# Mutating a minibinder against bacterial ribonuclease HII

Target, bacterial ribonuclease HII: MTSSIELADIYRNYKFIAGTDEVGRGALAGDVIAAAVILDDEELILGLSDSKKLSPNKRDFLYDIILEKALNVSIGRASVSEIDKLNILQASLLAMERAVNSLNIVPGYVLADGIHLPDWNHKSHAIIKGDQKVACISAASIVAKVFRDREIAKINSLYPQFDFCANKGYPTQKHLKALAHYGPCPIHRISFSPVSKSLKI

Starting binder: MSERRRRILRALRALFEEMGLEEFFEKFGEKFLRQLEIAIEKGGFSEEEAIEMLEIDLENFEYQLEYLKERAKKR

Co-folded model of the target and the binder:
């Protein structure tokens, strides 16, 4: 478990500290999306640590502020196909690896949300509940969430029977009922149990 | 200076004094005031929500508090 003293030492000893987080692990449909963010020490961004309690409009505001004020922001993804071939843990790690490696600024240190790290050559640390403890991880969490929600919303018109605008691909009761009634669509993760069960008519 | 700006500045000063960040406020308080104003004007935050948001960040990002104090002493 990383203490605030250990975090402060990282910030003292390294430049261009990147935070990374992913979203979409629990969804039945769509990609896993990760973001990586290097914040500017001169441009503090407010509201990062409690963003889960914000309305969608306030979260969209923070997204715009992060893109404006951060030194670098990047996106990485793991496709539905990759999730089904690998597994959700490895797909999450792949998305984070792609996000960090897509940064235009090479980070001096990477702080990743969670327990696990990608297999990479970066100096790095996994931070349990890092999206609540570390500003750059919090920023990455917001970026990934807003980006994924917008992408899934664009797909809603192709498969309106699932109402992806409302559920974002997650297993709500309405989504599970629609899955049982219609069967899966192309962006459903066939390796996930509720999806594979719906194939058996 | 608008009445809203004066209220926010008063609340911001009180928060920073409570947290032991007086020196930081004297050097950097205007930047925080500007960010709070943007959150209220464009982000849909009330004045109280904006101050609470800052307080929560300072409490949750404990490493940042130490870093801010160090920056306040730097010349």
């Amino acid at each position: 478990m990383t203490s605030s003293i250990e975090l402060a030492d990282i910030y003292r000893n390294y430049k261009f500290i990147a935070g990374t987080d992913e979203v979409g692990r629990g969804a039945l449909a769509g990609d896993v999306i990760a973001a990586a963010v290097i914040l500017d020490d001169e441009e503090l961004i407010l509201g990062l640590s409690d963003s889960k309690k914000l309305s969608p409009n306030k979260r969209d505001f923070l997204y715009d502020i992060i893109l404006e004020k951060a030194l670098n922001v990047s996106i990485g993804r793991a496709s539905v196909s990759e999730i089904d071939k690998l597994n959700i843990l490895q797909a999450s790690l792949l998305a984070m690896e792609r996000a960090v490696n897509s940064l235009n600024i090479v980070p001096g240190y990477v702080l990743a949300d969670g327990i696990h790290l990608p297999d990479w050559n970066h100096k790095s640390h996994a931070i349990i509940k890092g999206d609540q403890k570390v500003a750059c991880i919090s920023a990455a969490s917001i970026v990934a969430k807003v980006f994924r929600d917008r992408e899934i919303a664009k797909i809603n018109s192709l498969y309106p029977q699932f109402d992806f605008c409302a559920n974002k691909g997650y297993p709500t009761q309405k989504h599970l009922k629609a899955l049982a009634h219609y069967g899966p669509c192309p962006i459903h993760r066939i390796s996930f149990s509720p999806v594979s069960k719906s194939l058996k008519i | 200076m608008s009445e809203r700006r004066r209220r926010i500045l008063r609340a911001l000063r009180a928060l920073f004094e409570e947290m032991g960040l007086e020196e930081f406020f004297e050097k950097f308080g205007e930047k925080f005031l500007r960010q709070l104003e943007i959150a209220i004007e464009k982000g849909g935050f009330s004045e109280e929500e904006a101050i609470e948001m800052l307080e929560i960040d300072l409490e949750n990002f404990e490493y940042q508090l130490e870093y801010l104090k160090e920056r306040a002493k730097k010349r």

All complexes here are computed models, and the binding outcomes drawn from them are predictions, not measurements.

## Round 1: Y67I

Binder Y67, in helix 4, lies against target D41 and hydrogen-bonds to it. With Y67I, predicted binding is improved, and this variant becomes the working design. Isoleucine leaves D41 and rests against target A8 and R12. A compact hydrophobe probably suits the alanine methyl group and the aliphatic stem of the arginine.

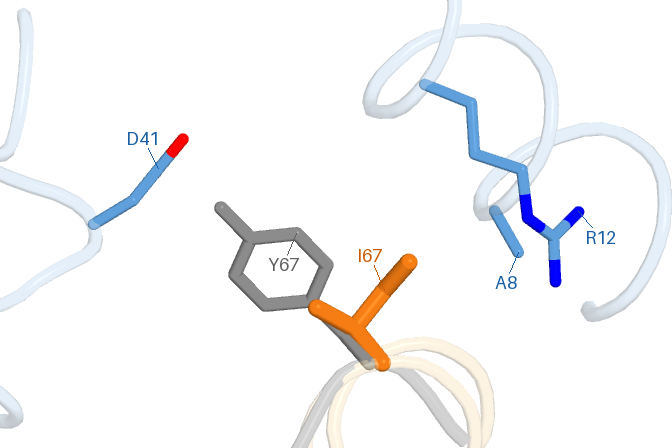
Y67I beside target A8, R12 and D41, with the old side chain gray, the new one orange and target residues blue. The close-ups each come from a single predicted structure, whose polar contacts are dashed; the text goes by what most predictions agree on, which may be fewer bonds.

## Round 2: D57N and I67S

D57N alters a helix 3 aspartate that hydrogen-bonds to target S49 and the backbone from G47 to S49, while I67S replaces the isoleucine on target A8 and R12. The pair ranks far worse and is dropped. N57 only grazes the target loop, S67 finds no lasting partner, and binder N60 loses target S49. Either the lost hydrogen bonds or the lost hydrophobic contact could be responsible.

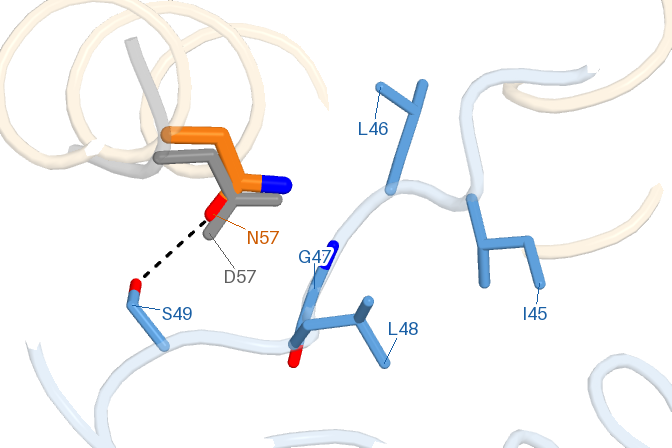
D57N with the target loop from I45 to S49.

## Round 3: Y63V and L65V

In binder helix 4, Y63 touches target S4, L7, A8, Y11 and V134 and hydrogen-bonds to S4 and the A135 backbone; L65 has no consistent contact. Changing both to valine is computed to be favorable, and both mutations join the working design. V63 keeps S4, L7, A8 and Y11, while binder F61 gains target L44 and S138. A smaller residue at 63 may let the neighboring loop settle, though L65V could also contribute.

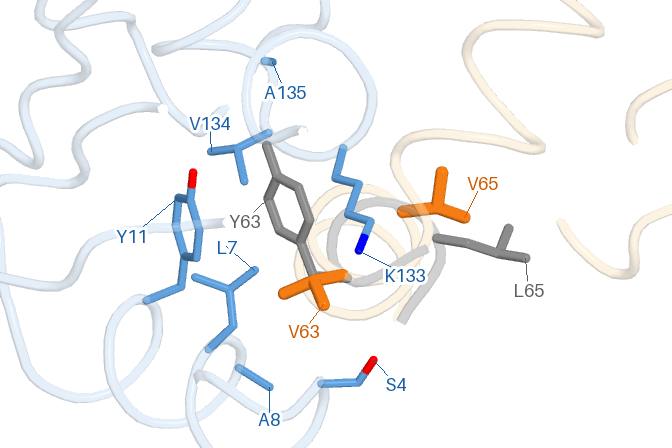
Y63V and L65V with target S4, L7, A8, Y11, V134 and A135.

## Round 4: F61H

Binder F61, in the loop before helix 4, sits among target L44, L48, S49, K133, V134, A135 and S138. Histidine here ranks worse, so phenylalanine stays. H61 retains most of these neighbors and hydrogen-bonds to S138 and the Q132 backbone. The new bonds apparently do not repay the cost of burying a more polar ring.

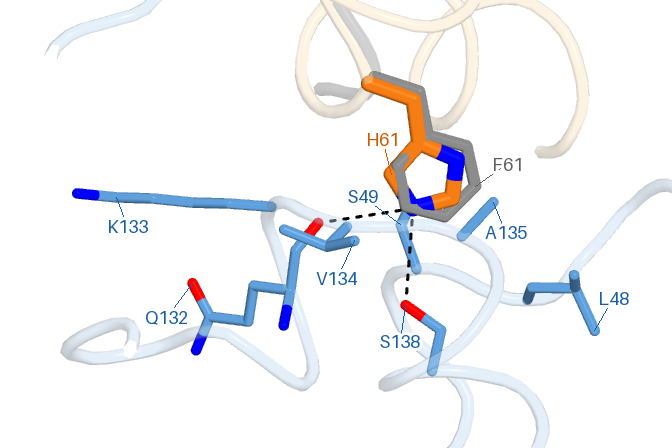
Binder F61H among target L48, S49, Q132 to A135, and S138.

## Round 5: Q64E and A72I

Q64E changes a helix 4 residue hydrogen-bonded to target Y11, and A72I changes one with no regular target partner. Predicted binding is essentially unchanged, and neither is kept. E64 preserves the bond, lies against Y11, V134 and A135, and bonds to the A135 backbone; I72 stays off the target. The cost of desolvating a carboxylate may offset the added contacts.

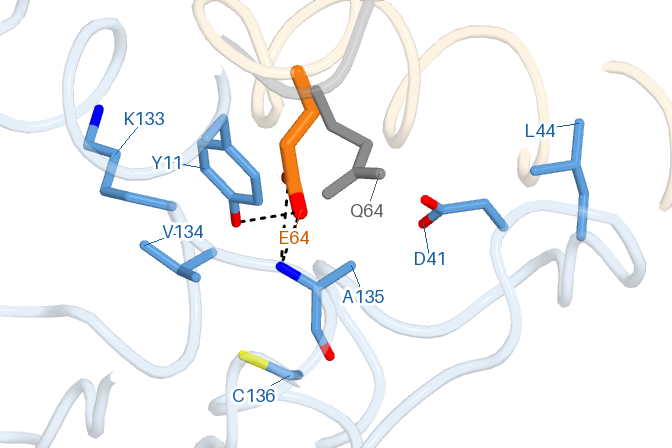
Q64E near target Y11, V134 and A135.

## Round 6: F61K

Lysine replaces binder F61 in the pocket around target L48, V134 and A135. Predicted binding is sharply reduced, and the mutation is discarded. K61 hydrogen-bonds to the backbones of target L48 and Q132, but its packing shrinks to K133, V134 and A135. A flexible, charged chain is probably a poor substitute for a broad nonpolar ring here.

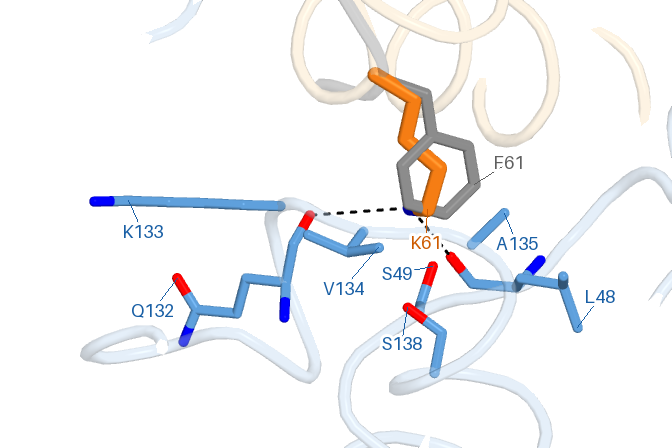
Binder F61K with target L48, S49, Q132 to A135, and S138.

## Round 7: L36Q, D57E and N60E

L36Q replaces a helix 2 leucine resting on target L46. D57E and N60E lengthen helix 3 residues that hydrogen-bond to target S49 and, for D57, the G47 backbone. The combination ranks far worse and is set aside. The model cannot place this binder reliably, so there are no new contacts to explain the result.

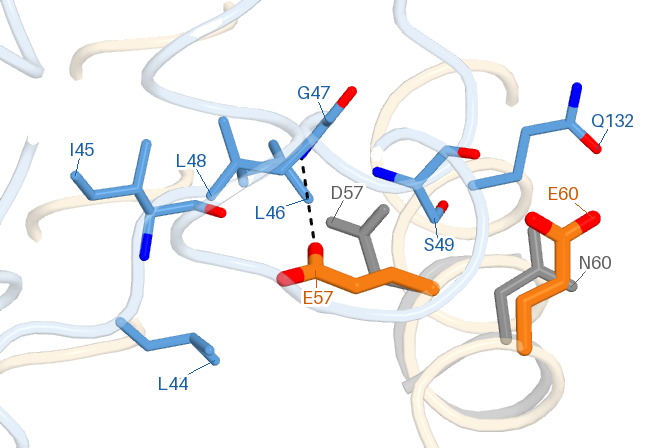
D57E and N60E with target L44 to S49 and Q132.

## Round 8: E22D and F61H

E22D shortens a helix 2 residue with no stable target contact, and F61H again replaces the binder's ring beside target L48 and V134. The pair is computed to be unfavorable and is not adopted. H61 bonds to target S138 and the Q132 backbone as before, while D22 remains unengaged. The resemblance to round 4 suggests that histidine accounts for the decline.

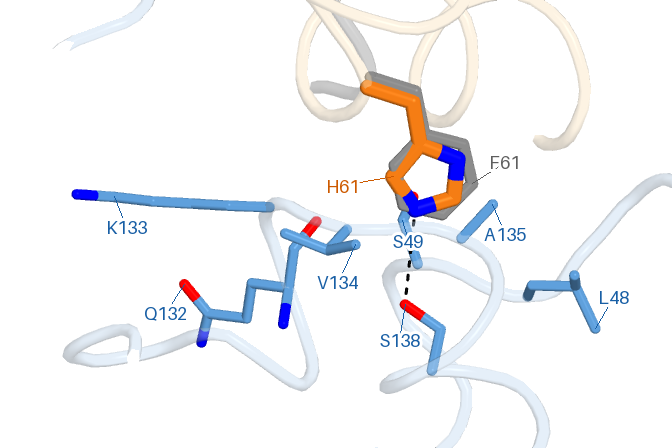
Binder F61H surrounded by target L48, S49, Q132 to A135, and S138.

## Round 9: F45D

Binder F45, in the loop between helices 2 and 3, covers target L54, K58 and F61. Aspartate greatly reduces predicted binding, so F45 remains. D45 forms a salt bridge with K58 but gives up the ring's packing, and binder F32 and Q35 lose interactions around target L44 and L46. An ion pair seems unable to replace nonpolar coverage of this patch.

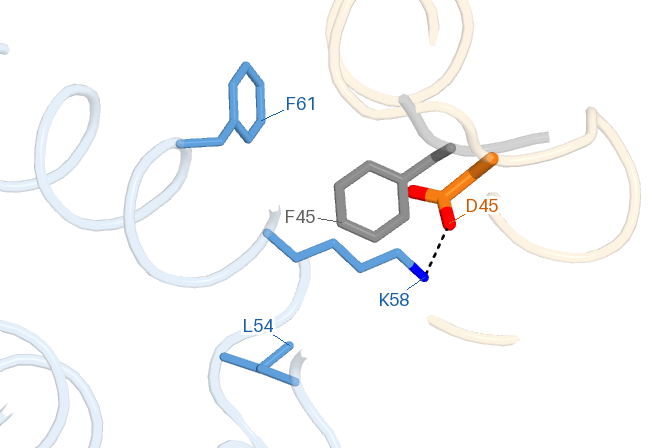
F45D facing target L54, K58 and F61.

## Round 10: K31L and L68V

K31L removes a helix 2 lysine salt-bridged to target E43, and L68V shortens a helix 4 leucine touching target E42. This variant ranks far worse, leaving the working design as it is. No dependable binding arrangement emerges. Losing a positive charge beside an acidic loop might matter, but the mutations cannot be separated.

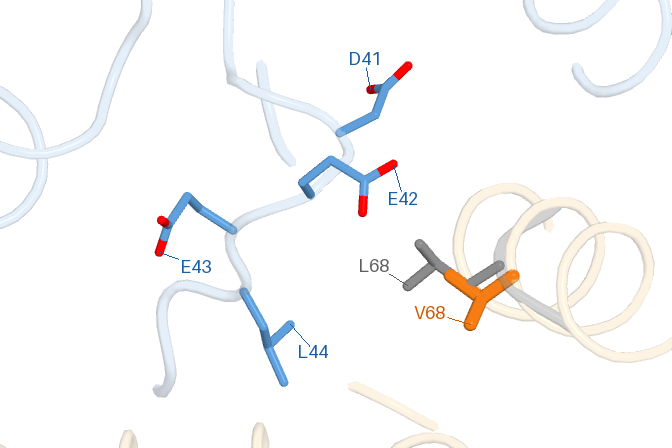
L68V near target D41, E42, E43 and L44.

## Round 11: G43I and F61N

G43I adds a side chain to a binder loop glycine that skims target K58 and F61. F61N replaces the binder's own F61 in the pocket by target L48 and V134. Together they are computed to be strongly unfavorable and are dropped. The binder's placement is too uncertain to read contacts. A polar residue at 61 is a plausible cause given rounds 4 and 6, although G43I may also hurt.

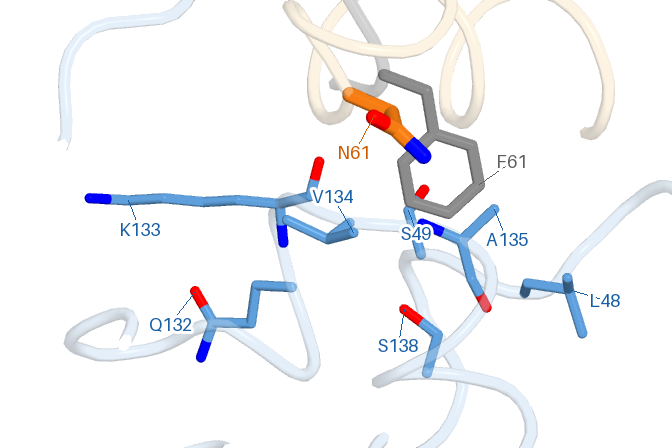
Binder F61N with target L48, S49, Q132 to A135, and S138.

## Round 12: A39L and L54F

A39L enlarges a helix 2 residue touching target F61, and L54F enlarges a helix 3 residue touching target L46. The variant ranks about level with the working design and is not carried forward. Each new side chain keeps the same partner, while binder F45 loses target F61 and binder M53 loses target L46. The extra bulk may simply displace neighboring contacts.

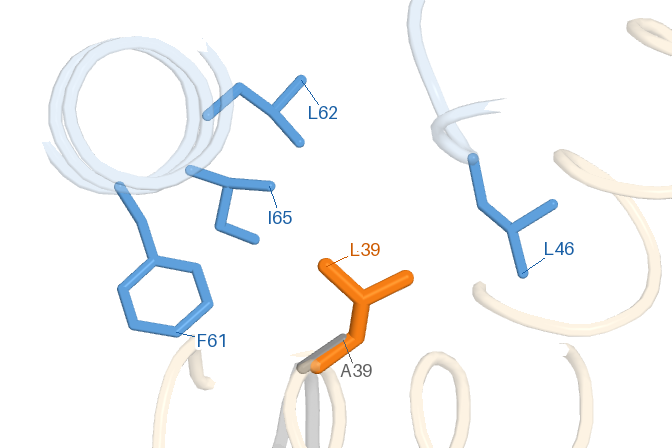
A39L beside target L46, F61, L62 and I65.

## Round 13: K42L, G43I and E70A

K42L and G43I alter residues at the end of helix 2 that brush target F61 and, for G43, K58. E70A removes a helix 4 salt bridge to target R12. Predicted binding is much reduced, and none is retained. I43 reaches target K58, F61 and I65, but L42 stays marginal, A70 has no partner, and binder Q35 loses its bonds to the target backbone. Loop strain or the missing salt bridge could outweigh the added packing.

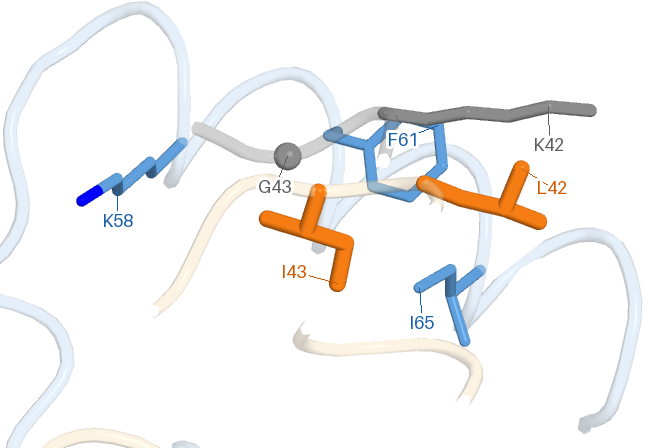
G43I and K42L with target K58, F61 and I65.

## Round 14: K31H, F45Y and I67D

Binder K31 pairs with target E43, F45 covers target L54, K58 and F61, and I67 meets target A8, Y11 and R12. With K31H, F45Y and I67D, the design ranks far worse and is discarded. H31 touches E43 without a salt bridge, Y45 loses L54, and D67 keeps only Y11. Lost charge pairing and added polarity on nonpolar surfaces may each contribute.

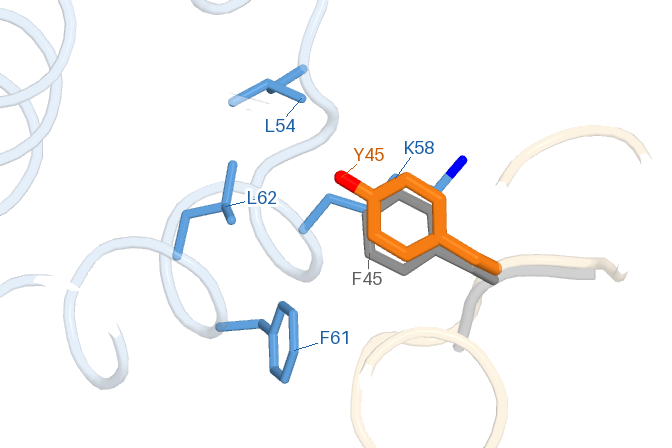
F45Y against target L54, K58, F61 and L62.

## Round 15: I38M and N60I

I38M changes a helix 2 contact with target F61, and N60I replaces the asparagine hydrogen-bonded to target S49. Predicted binding is reduced, so neither is kept. Both new residues touch the same partners, but I60 cannot form that bond, and binder F61 loses target S138. The missing hydrogen bond is a reasonable explanation, though I38M is not tested alone.

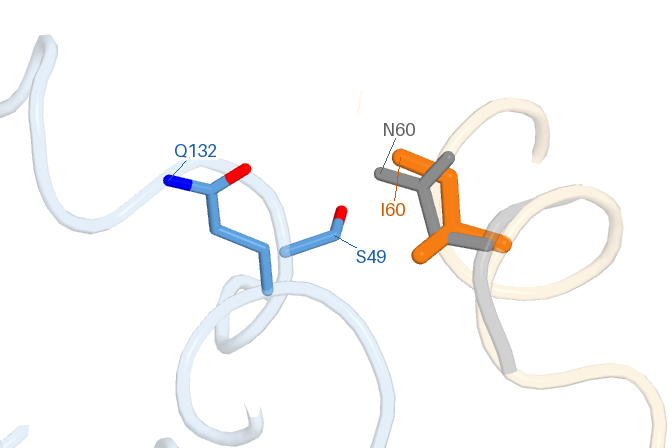
N60I near target S49 and Q132.

## Round 16: G44K, Q64Y and R71H

G44K replaces a loop glycine lightly touching target K58. In helix 4, Q64Y and R71H replace residues hydrogen-bonded to target Y11 and the D41 backbone, respectively. The set is computed to be highly unfavorable and is rejected. K44 only skims target N57 and K58, Y64 shifts to L44 and A135, and H71 touches D41 without bonding. Lost hydrogen bonds, or a positive charge near K58, may be to blame.

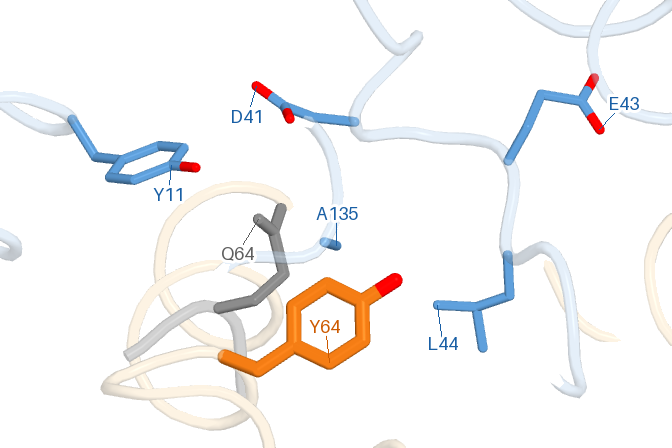
Q64Y with target Y11, D41, E43, L44 and A135.

## Round 17: F32I, L36M and M53T

Binder F32, L36 and M53 all lie against target L46, with F32 also reaching L44 and M53 reaching G47. F32I, L36M and M53T together improve predicted binding and enter the working design. I32 keeps L44, while M36 and T53 keep L46. Binder Q35 loses L46, but the G44 backbone gains a hydrogen bond to target K58, and D57 gains one to the L48 backbone. Less bulk overall may seat the helices better, though no single mutation can be credited.

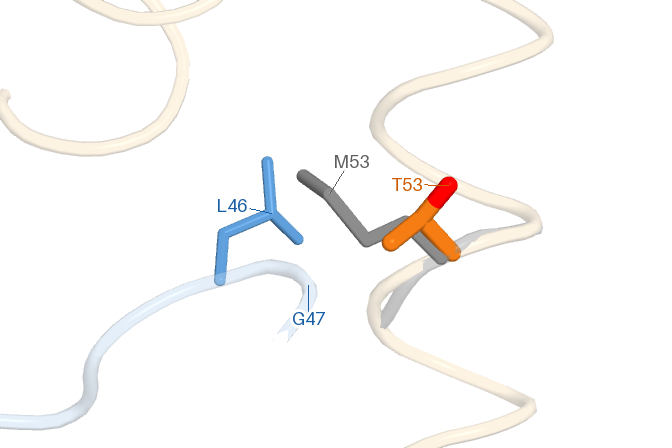
M53T beside target L46 and G47.

## Round 18: T53M, F61Y and V63W

T53M restores methionine beside target L46, F61Y adds a hydroxyl to the binder ring by target L48 and V134, and V63W enlarges the residue on target S4, L7, A8 and Y11. The variant ranks far worse, and the working design stands. M53 regains G47, Y61 bonds to S138 and the S49 backbone but loses L48, and W63 adds V134 and a bond to the K133 backbone. These contacts do not readily explain the drop; crowding or burial of the hydroxyl is possible.

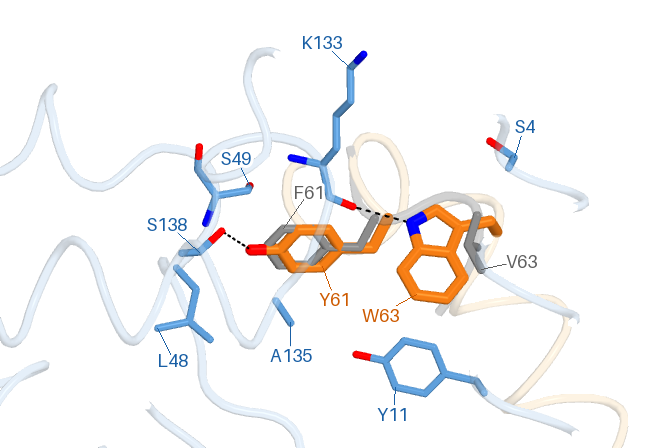
Binder F61Y and V63W with target S4, Y11, L48, S49, K133, A135 and S138.

## The final design

The best design is that of round 17. It carries F32I, L36M, M53T, Y63V, L65V and Y67I, ranks far better than the start, and has a confidently modeled interface.

Final binder: MSERRRRILRALRALFEEMGLEEFFEKFGEKILRQMEIAIEKGGFSEEEAIETLEIDLENFEVQVEILKERAKKR

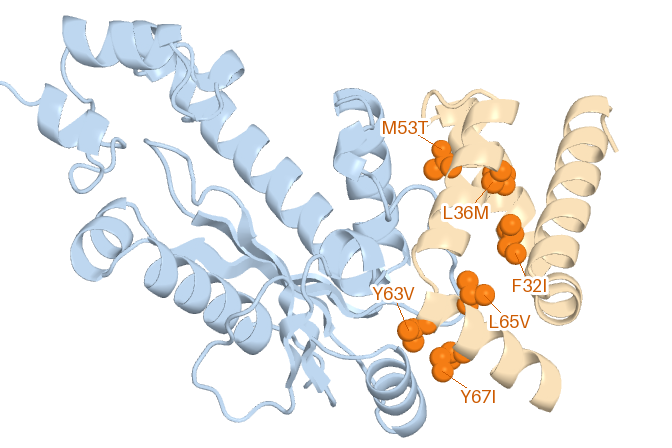
The final complex, with the target pale blue, the binder pale orange and side chains that differ from the start as orange spheres.

## What the predictions favor

The clearest preferences are for phenylalanine at binder 61, in the pocket around target L48, V134 and A135, and at binder 45, over target L54, K58 and F61. The polar or charged replacements tried alone at these sites reduce predicted binding even when they add hydrogen bonds or a salt bridge.

Around these anchors, the predictions favor moderate size: isoleucine at 67 against target A8, Y11 and R12 and, on evidence from grouped mutations, valine at 63 on the same target helix and I32, M36 and T53 around target L44 and L46.

The best design also keeps binder D57 and N60 hydrogen-bonded to the target's G47 to S49 loop, along with salt bridges from binder K31 to target E42 and E43, E49 to K58, E70 to R12, and R71 to D41. None of these is tested alone. Still, combinations that disturb D57, N60, K31, E70, R71 or the binder's loop glycines 43 and 44 all rank worse. The predictions therefore favor preserving these residues and avoiding bulk or polarity added merely to make more contacts.